Interviewer: The target is an OsmC family protein from Bacillus, and its site combines a helical face with the edge of a neighbouring strand.

The target sequence is: MTTIQKTNGEFGIFHEAGMQAKGSFTPNSDGLSPIELLEASLGMCITISLQKMFERDGIEVQEDEFSVSVSAAKALVRSVPS

The starting minibinder, 74 residues long, is: MSEEEEEDLYKAEKPVFEKFMPKSGKKPRHLNVDREFVKEFLGELEKVAEKYPDSEEVQAYVSSVRTLGDAFLQ

Backbone model:
Amino acid sequence: MTTIQKTNGEFGIFHEAGMQAKGSFTPNSDGLSPIELLEASLGMCITISLQKMFERDGIEVQEDEFSVSVSAAKALVRSVPS
Amino acid sequence: MSEEEEEDLYKAEKPVFEKFMPKSGKKPRHLNVDREFVKEFLGELEKVAEKYPDSEEVQAYVSSVRTLGDAFLQ
């Protein structure tokens, strides 16, 4: 179970052990936006599968030896309204 | 999850990872998950899900990836 709570204008994202992340309406800020949280969720699933593949292949992976990036490819150009 | 289910997931996923991961170099390897990756990855996972319709673990895993992948592809 996760909980979103706004305090003093900032979003906290919590689970039972406490706050794990900051949320934001704005991408690429001091918190994760809704689309960035979706990217991270998908990225975590794929990363876990990739690590299992490395283990089966006998590939030893050290910290910082690989990374996974997820992009929703939502480069919506500026559009209405105002 | 049974060893047979894990082996089939591995066999399904490995070709997709190999197709989309750049050839290894001096730096940490990097995987860019784009729309094409998601479509192919899901396509292979759905085949595994069809093989194991009664596996709660396979179904939960594939369903999670499908839900996130479908939202990503919108």

How do they meet?

Designer: All the structures and outcomes here are computed predictions, and none is a measurement. The binder's second strand pairs with the target's strand, while its three helices contact the helical face. Each mutant is made from and compared with the current lead, initially this starting design.

Interviewer: Does the P28Y+F41S mutant retain less affinity than the current lead?

Designer: Yes, it is predicted to retain less. On the binder's second strand, Tyr28 rests against target Glu65 as proline does. In its second helix, Ser41 gives up phenylalanine's faint contact with target Ile46 and Ser49. Either substitution could be responsible.

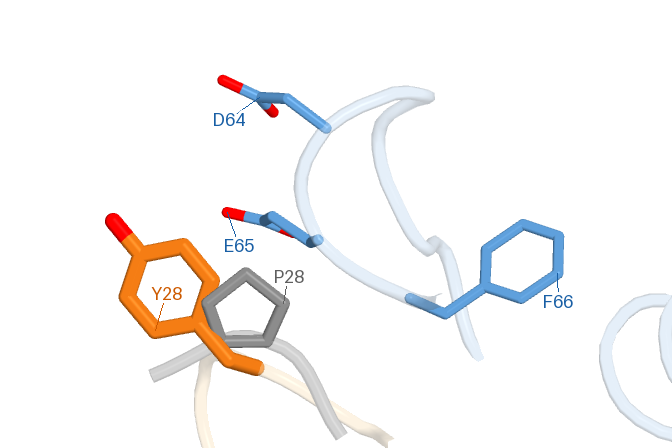
P28Y is shown near target Asp64, Glu65 and Phe66, with the old side chain gray, the new one orange and target residues blue. Only one of the repeated predictions is pictured each time, with dashes for its possible hydrogen bonds; only those that persist from model to model count as bonds in the text.

Interviewer: Is Y10F+F72M a gain or a loss for binding?

Designer: A predicted loss. Without its hydroxyl, first-helix residue 10 loses its hydrogen bond to target Asp57. In the third helix, Met72 keeps target Leu42, Val70 and Ala72 and adds Leu38, Glu39 and a backbone bond to Ala73. Those additions apparently don't compensate for what the pair removes.

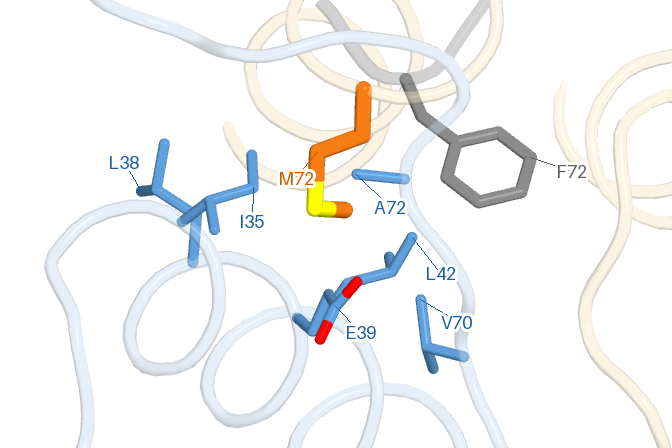
F72M is shown near target Leu38, Glu39, Leu42, Val70 and Ala72, with the old binder overlaid on the new pose.

Interviewer: Could V33S weaken the interaction?

Designer: Yes, it is expected to. The binder's strand keeps its backbone bond to target Ser69, and serine adds another hydrogen bond there, but valine's contact with target Ile46 disappears. Covering that hydrophobic side chain probably matters more than the extra bond.

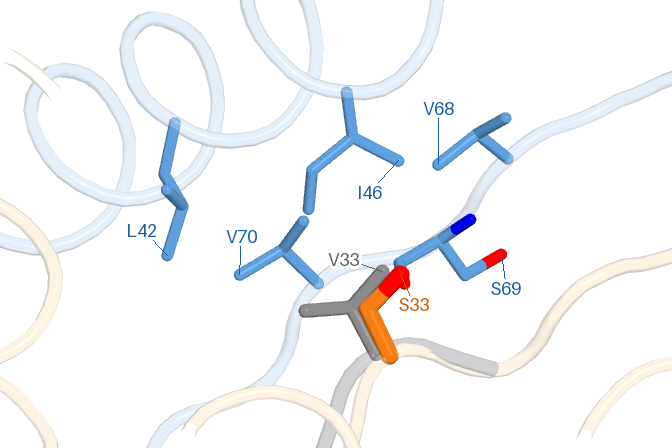
V33S is shown with target Ile46, Ser69 and Val70.

Interviewer: How would you describe the impact of E13A?

Designer: Negligible, by prediction. This first-helix position only grazes target Ser49 with either side chain, so the glutamate seems to contribute little. The substitution isn't kept.

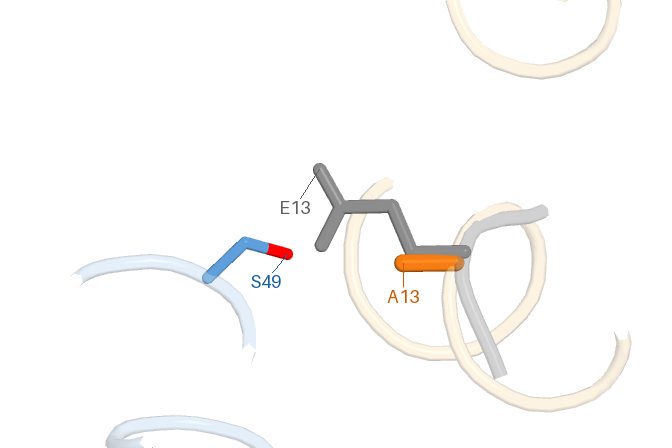
E13A is shown beside target Ser49.

Interviewer: Does N32H retain less affinity than the current lead?

Designer: No, predicted affinity is about the same. Histidine turns the binder strand's passing contact with target Ser69 into a hydrogen bond, which may merely replace one with water.

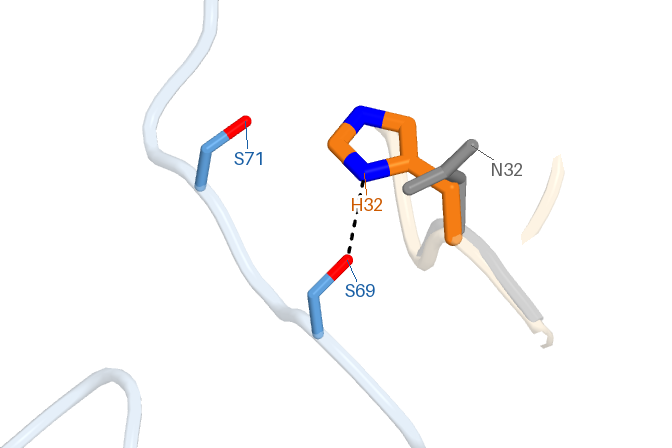
N32H is shown with target Ser69 and Ser71.

Interviewer: Would you call F37A a gain or a loss?

Designer: A loss, as modelled. Phe37 in the binder's second helix lies against target Ile46, which alanine cannot reach. As with V33S, uncovering that isoleucine seems costly, despite new contacts elsewhere.

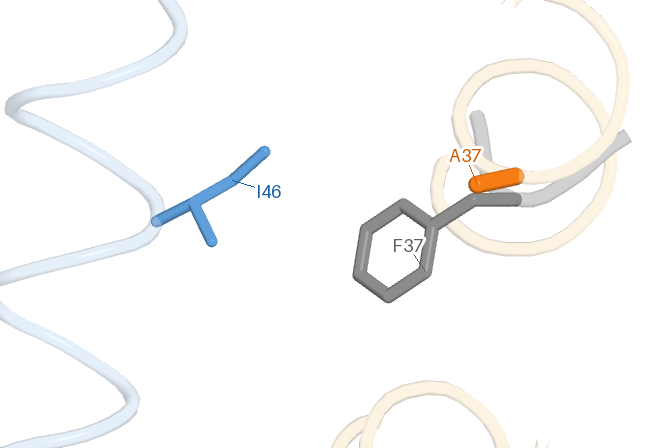
F37A is shown beside target Ile46.

Interviewer: Could V65Y weaken the interaction?

Designer: Unlikely; it is predicted to strengthen it. Val65 in the binder's third helix makes no lasting target contact. Tyrosine reaches target Leu42, Cys45 and Ile46, and hydrogen-bonds to Ser49 and the backbone of Cys45 and Ile46. Its ring probably fills vacant hydrophobic space while its hydroxyl finds polar partners. This mutant becomes the current lead.

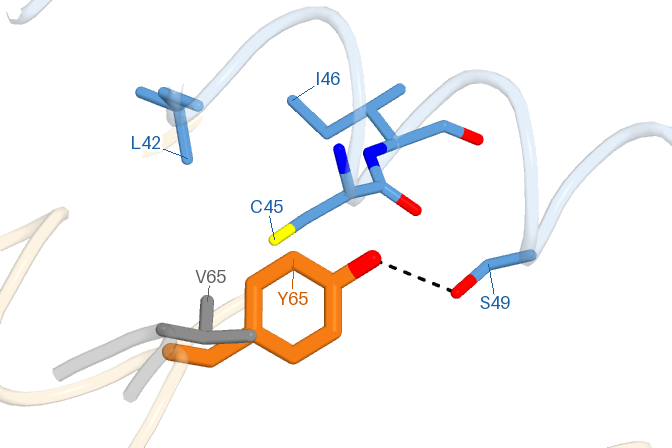
V65Y is shown with target Leu42, Cys45, Ile46 and Ser49.

Interviewer: What impact does E6R have on binding?

Designer: Next to none is predicted. Either residue at this first-helix position only brushes target Arg56, probably too loosely for the charge reversal to matter.

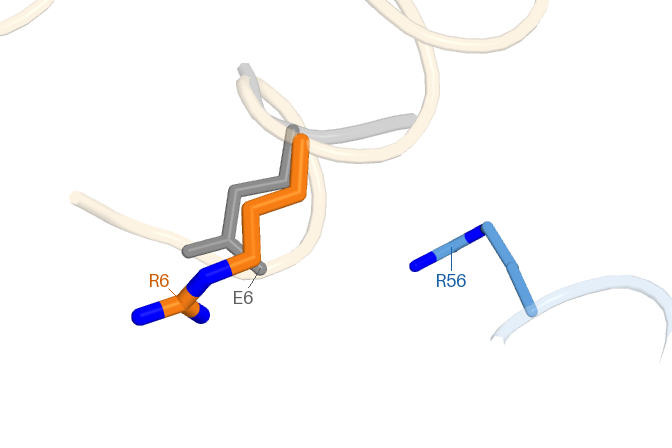
E6R is shown beside target Arg56.

Interviewer: Does P22K+D34G retain less affinity than the current lead?

Designer: No, it is predicted to hold more. Position 22 in the binder's first strand stays off the target, and loop position 34 still just skims target Ser71. Elsewhere, binder Met21 gains target Phe66 and binder Pro28 gains target Phe54 and Ile59, though a backbone bond to target Glu65 goes. Removing proline and adding glycine may let the backbone settle differently, but neither can be credited alone. Both join V65Y in the current lead.

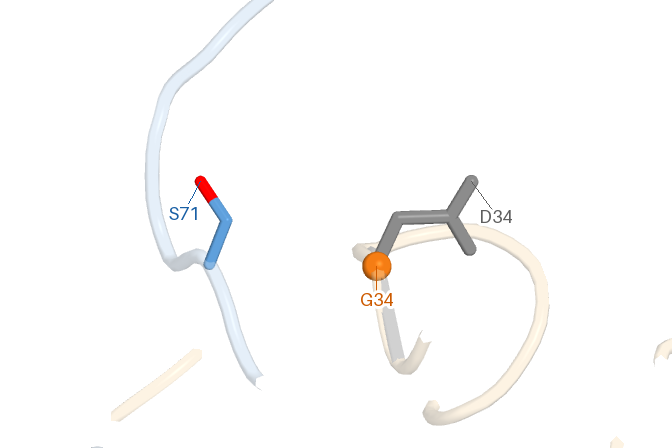
D34G is shown beside target Ser71.

Interviewer: Is L31Q a gain or a loss?

Designer: A wash, by prediction. Glutamine preserves the binder strand's backbone bonds to target Ser67 and Ser69 and adds contact with Leu50, Phe66 and Val68. Binder Met21 meanwhile loses target Leu50 and Phe66, so the changes may cancel. Leucine stays.

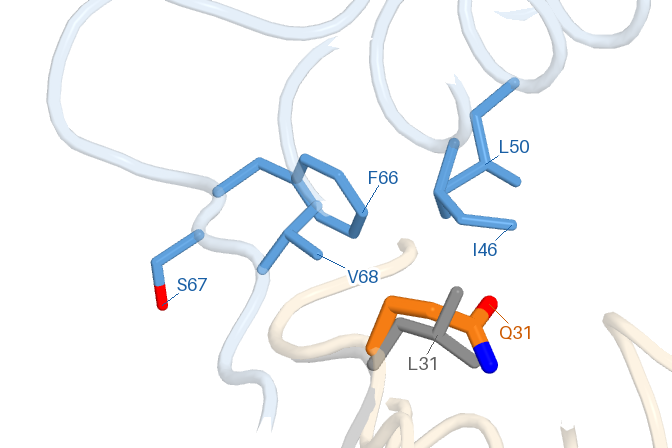
L31Q is shown with target Leu50, Phe66, Ser67 and Val68.

Interviewer: Could F17W+L31Y weaken the interaction?

Designer: Yes, the predicted weakening is large. In the binder's first helix, Trp17 trades target Ser49 for Ile46. Binder Tyr31 reaches target Leu50, Phe54, Phe66 and Val68, while binder Met21 and Pro28 both lose Phe54. Two enlarged side chains may crowd the same patch, though their effects can't be separated.

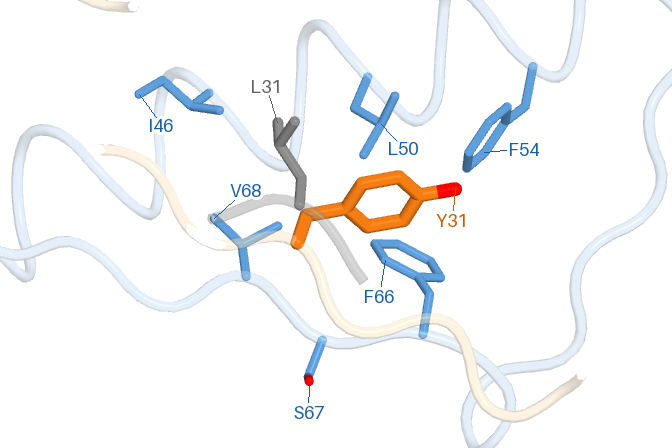
L31Y is shown with target Leu50, Phe54, Phe66 and Val68.

Interviewer: How would you describe the impact of N32E+Y65V?

Designer: Strongly negative, as computed. Returning binder residue 65 to valine removes the ring's contacts and hydrogen bonds along the target helix, while binder Glu32 only skims target Ser69 and Ser71. Given what V65Y does alone, the reversal is the likely main cause, though glutamate may contribute.

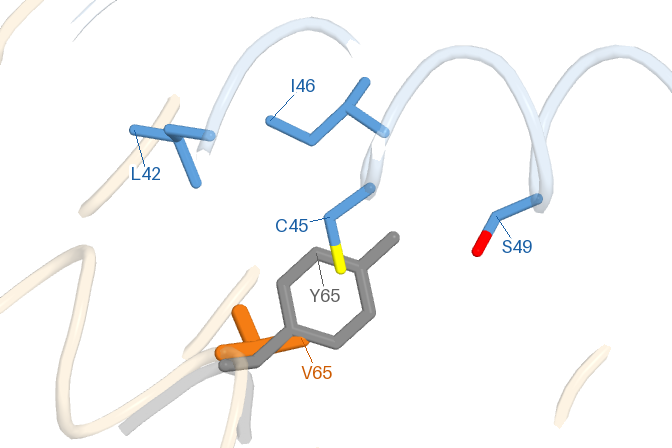
Y65V is shown with target Leu42, Cys45, Ile46 and Ser49.

Interviewer: Does Y10L+L31A retain less affinity than the current lead?

Designer: Yes, its modelled affinity is lower. Binder Leu10 still meets target Met53 and Arg56 and adds Lys52, but cannot hydrogen-bond to Asp57. Binder Ala31 keeps the strand pairing, while binder Met21 loses target Leu50. Either substitution could carry the cost.

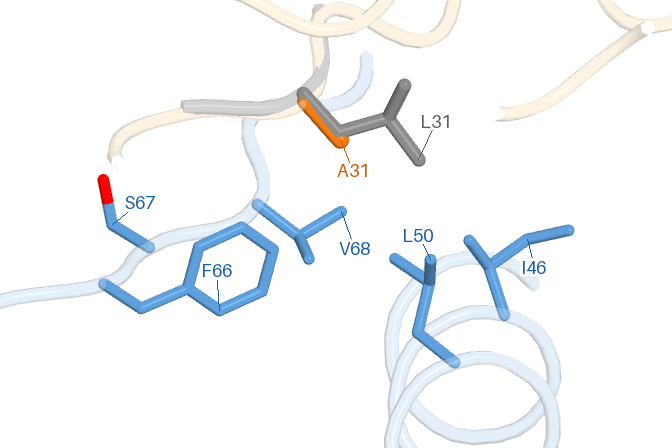
L31A is shown with target Leu50, Phe66, Ser67 and Val68.

Interviewer: Would you count E7W+R29A as a gain or a loss?

Designer: Neither, by prediction. First-helix Glu7 gives up its salt bridge to target Arg56, and second-strand Arg29 its bridge to target Glu65. However, binder Glu6 takes over Arg56, and binder Ala29 keeps the backbone bond to target Ser67, which may explain the tolerance.

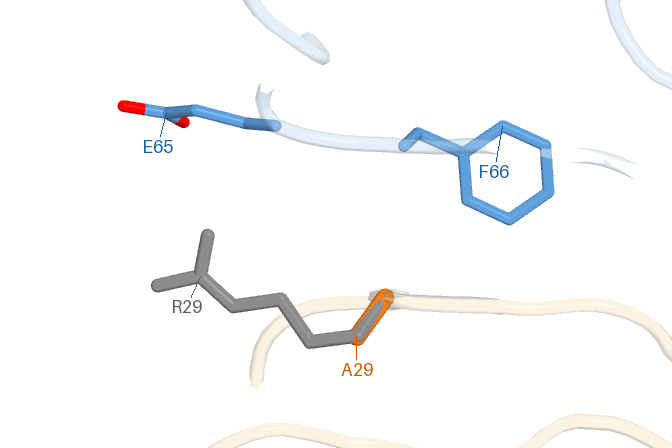
R29A is shown with target Glu65 and Phe66.

Interviewer: Could L31K+Q74R weaken the interaction?

Designer: Yes, a large loss is expected. Binder Lys31 keeps the strand pairing but brings a charge beside hydrophobic target Leu50 and Val68, where shedding water is probably costly. At the binder's end, Arg74 loses glutamine's backbone hydrogen bond with target Lys74. Neither effect is isolated.

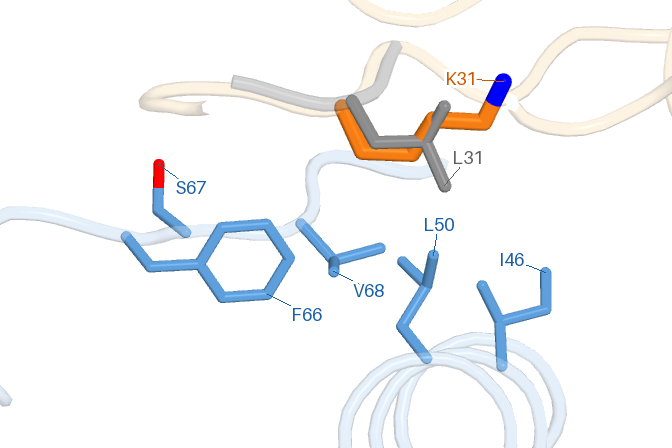
L31K is shown with target Leu50, Phe66 and Val68.

Interviewer: What is the impact of Y10R?

Designer: Negative, according to the prediction. Binder Arg10 forms a salt bridge with target Asp57, but loses Met53 and sits near positively charged Arg56. Tyrosine seems better suited to this mixed patch, offering a ring and a hydrogen bond without repulsion.

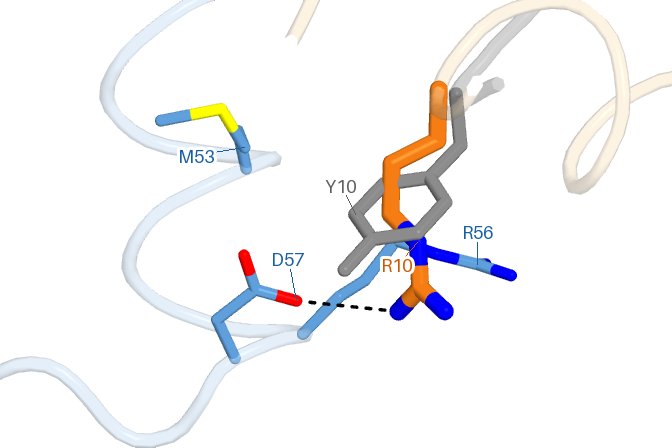
Y10R is shown with target Met53, Arg56 and Asp57.

Interviewer: Does Y10K+V33T retain less affinity than the current lead?

Designer: Yes, far less is predicted. Binder Lys10 touches only target Arg56, abandoning Met53 and Asp57. Binder Thr33 keeps target Ile46 and the strand pairing and adds a bond to Ser69, but loses Val70. Thinner hydrophobic contact in both places may add up.

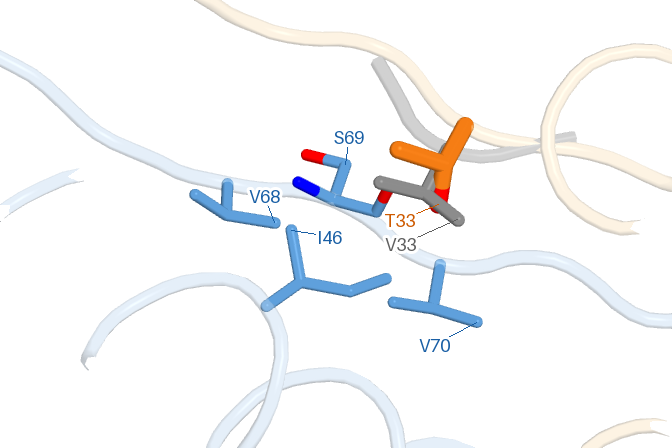
V33T is shown with target Ile46, Ser69 and Val70.

Interviewer: Is F17Y a gain or a loss?

Designer: Seemingly neither, as modelled. The binder's ring stays against target Leu50 and Met53, though it leaves Ser49. Preserving that hydrophobic contact appears sufficient, and phenylalanine stays.

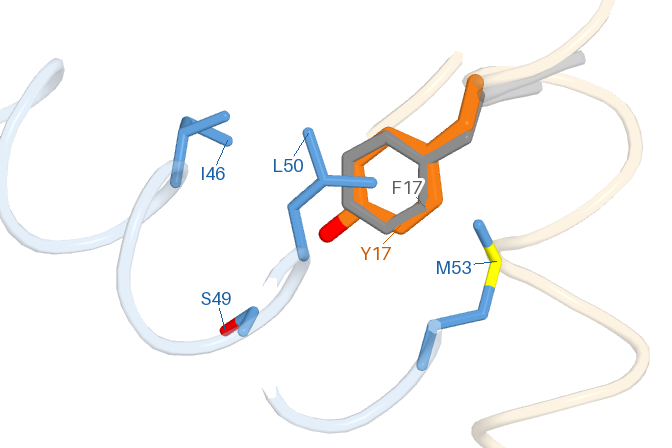
F17Y is shown with target Ile46, Ser49, Leu50 and Met53.

Interviewer: Could R29K weaken the interaction?

Designer: Unlikely; it is predicted to stay similar. The salt bridge to target Glu65 goes, while the backbone bond to Ser67 remains. As with alanine here, the binder's backbone seems to matter more than its side chain.

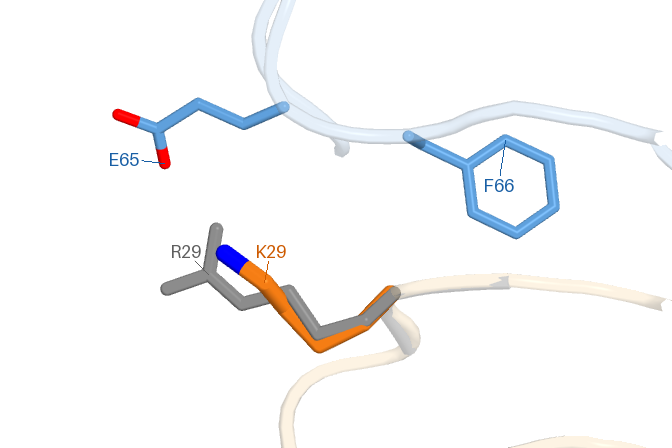
R29K is shown with target Glu65 and Phe66.

Interviewer: Which design comes out best overall?

Designer: The one carrying P22K+D34G+V65Y. It is predicted to bind far better than the start, and its interface is modelled with confidence.

Its sequence is: MSEEEEEDLYKAEKPVFEKFMKKSGKKPRHLNVGREFVKEFLGELEKVAEKYPDSEEVQAYVSSYRTLGDAFLQ

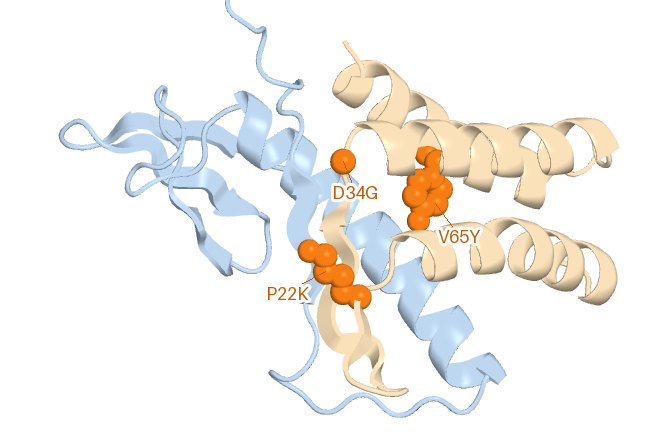
The whole final complex is shown with the target pale blue, the binder pale orange and the substitutions P22K+D34G+V65Y as orange spheres.

Interviewer: What does this target want from a binder?

Designer: The predictions favor hydrophobic cover on the target helix, alongside backbone pairing with its strand. Around target Ile46, that means binder Val33, the ring of Phe37, and Tyr65, whose hydroxyl also finds partners. Further along, they favor phenylalanine or tyrosine at binder position 17 against target Leu50 and Met53, and binder Tyr10 across target Met53, Arg56 and Asp57. Every mutant replacing Tyr10 fares worse, although only Y10R isolates it. Binder Lys22 and Gly34 are favored as a pair, probably indirectly.

The predictions argue against serine at binder position 33, alanine at 37 and valine at 65. Position 31 tolerates glutamine, while tyrosine, alanine and lysine there appear only in losing pairs, so they warrant caution. Changing charges at binder positions 6, 7, 13 and 29 makes little predicted difference, and an added hydrogen bond seems a poor trade for lost hydrophobic contact.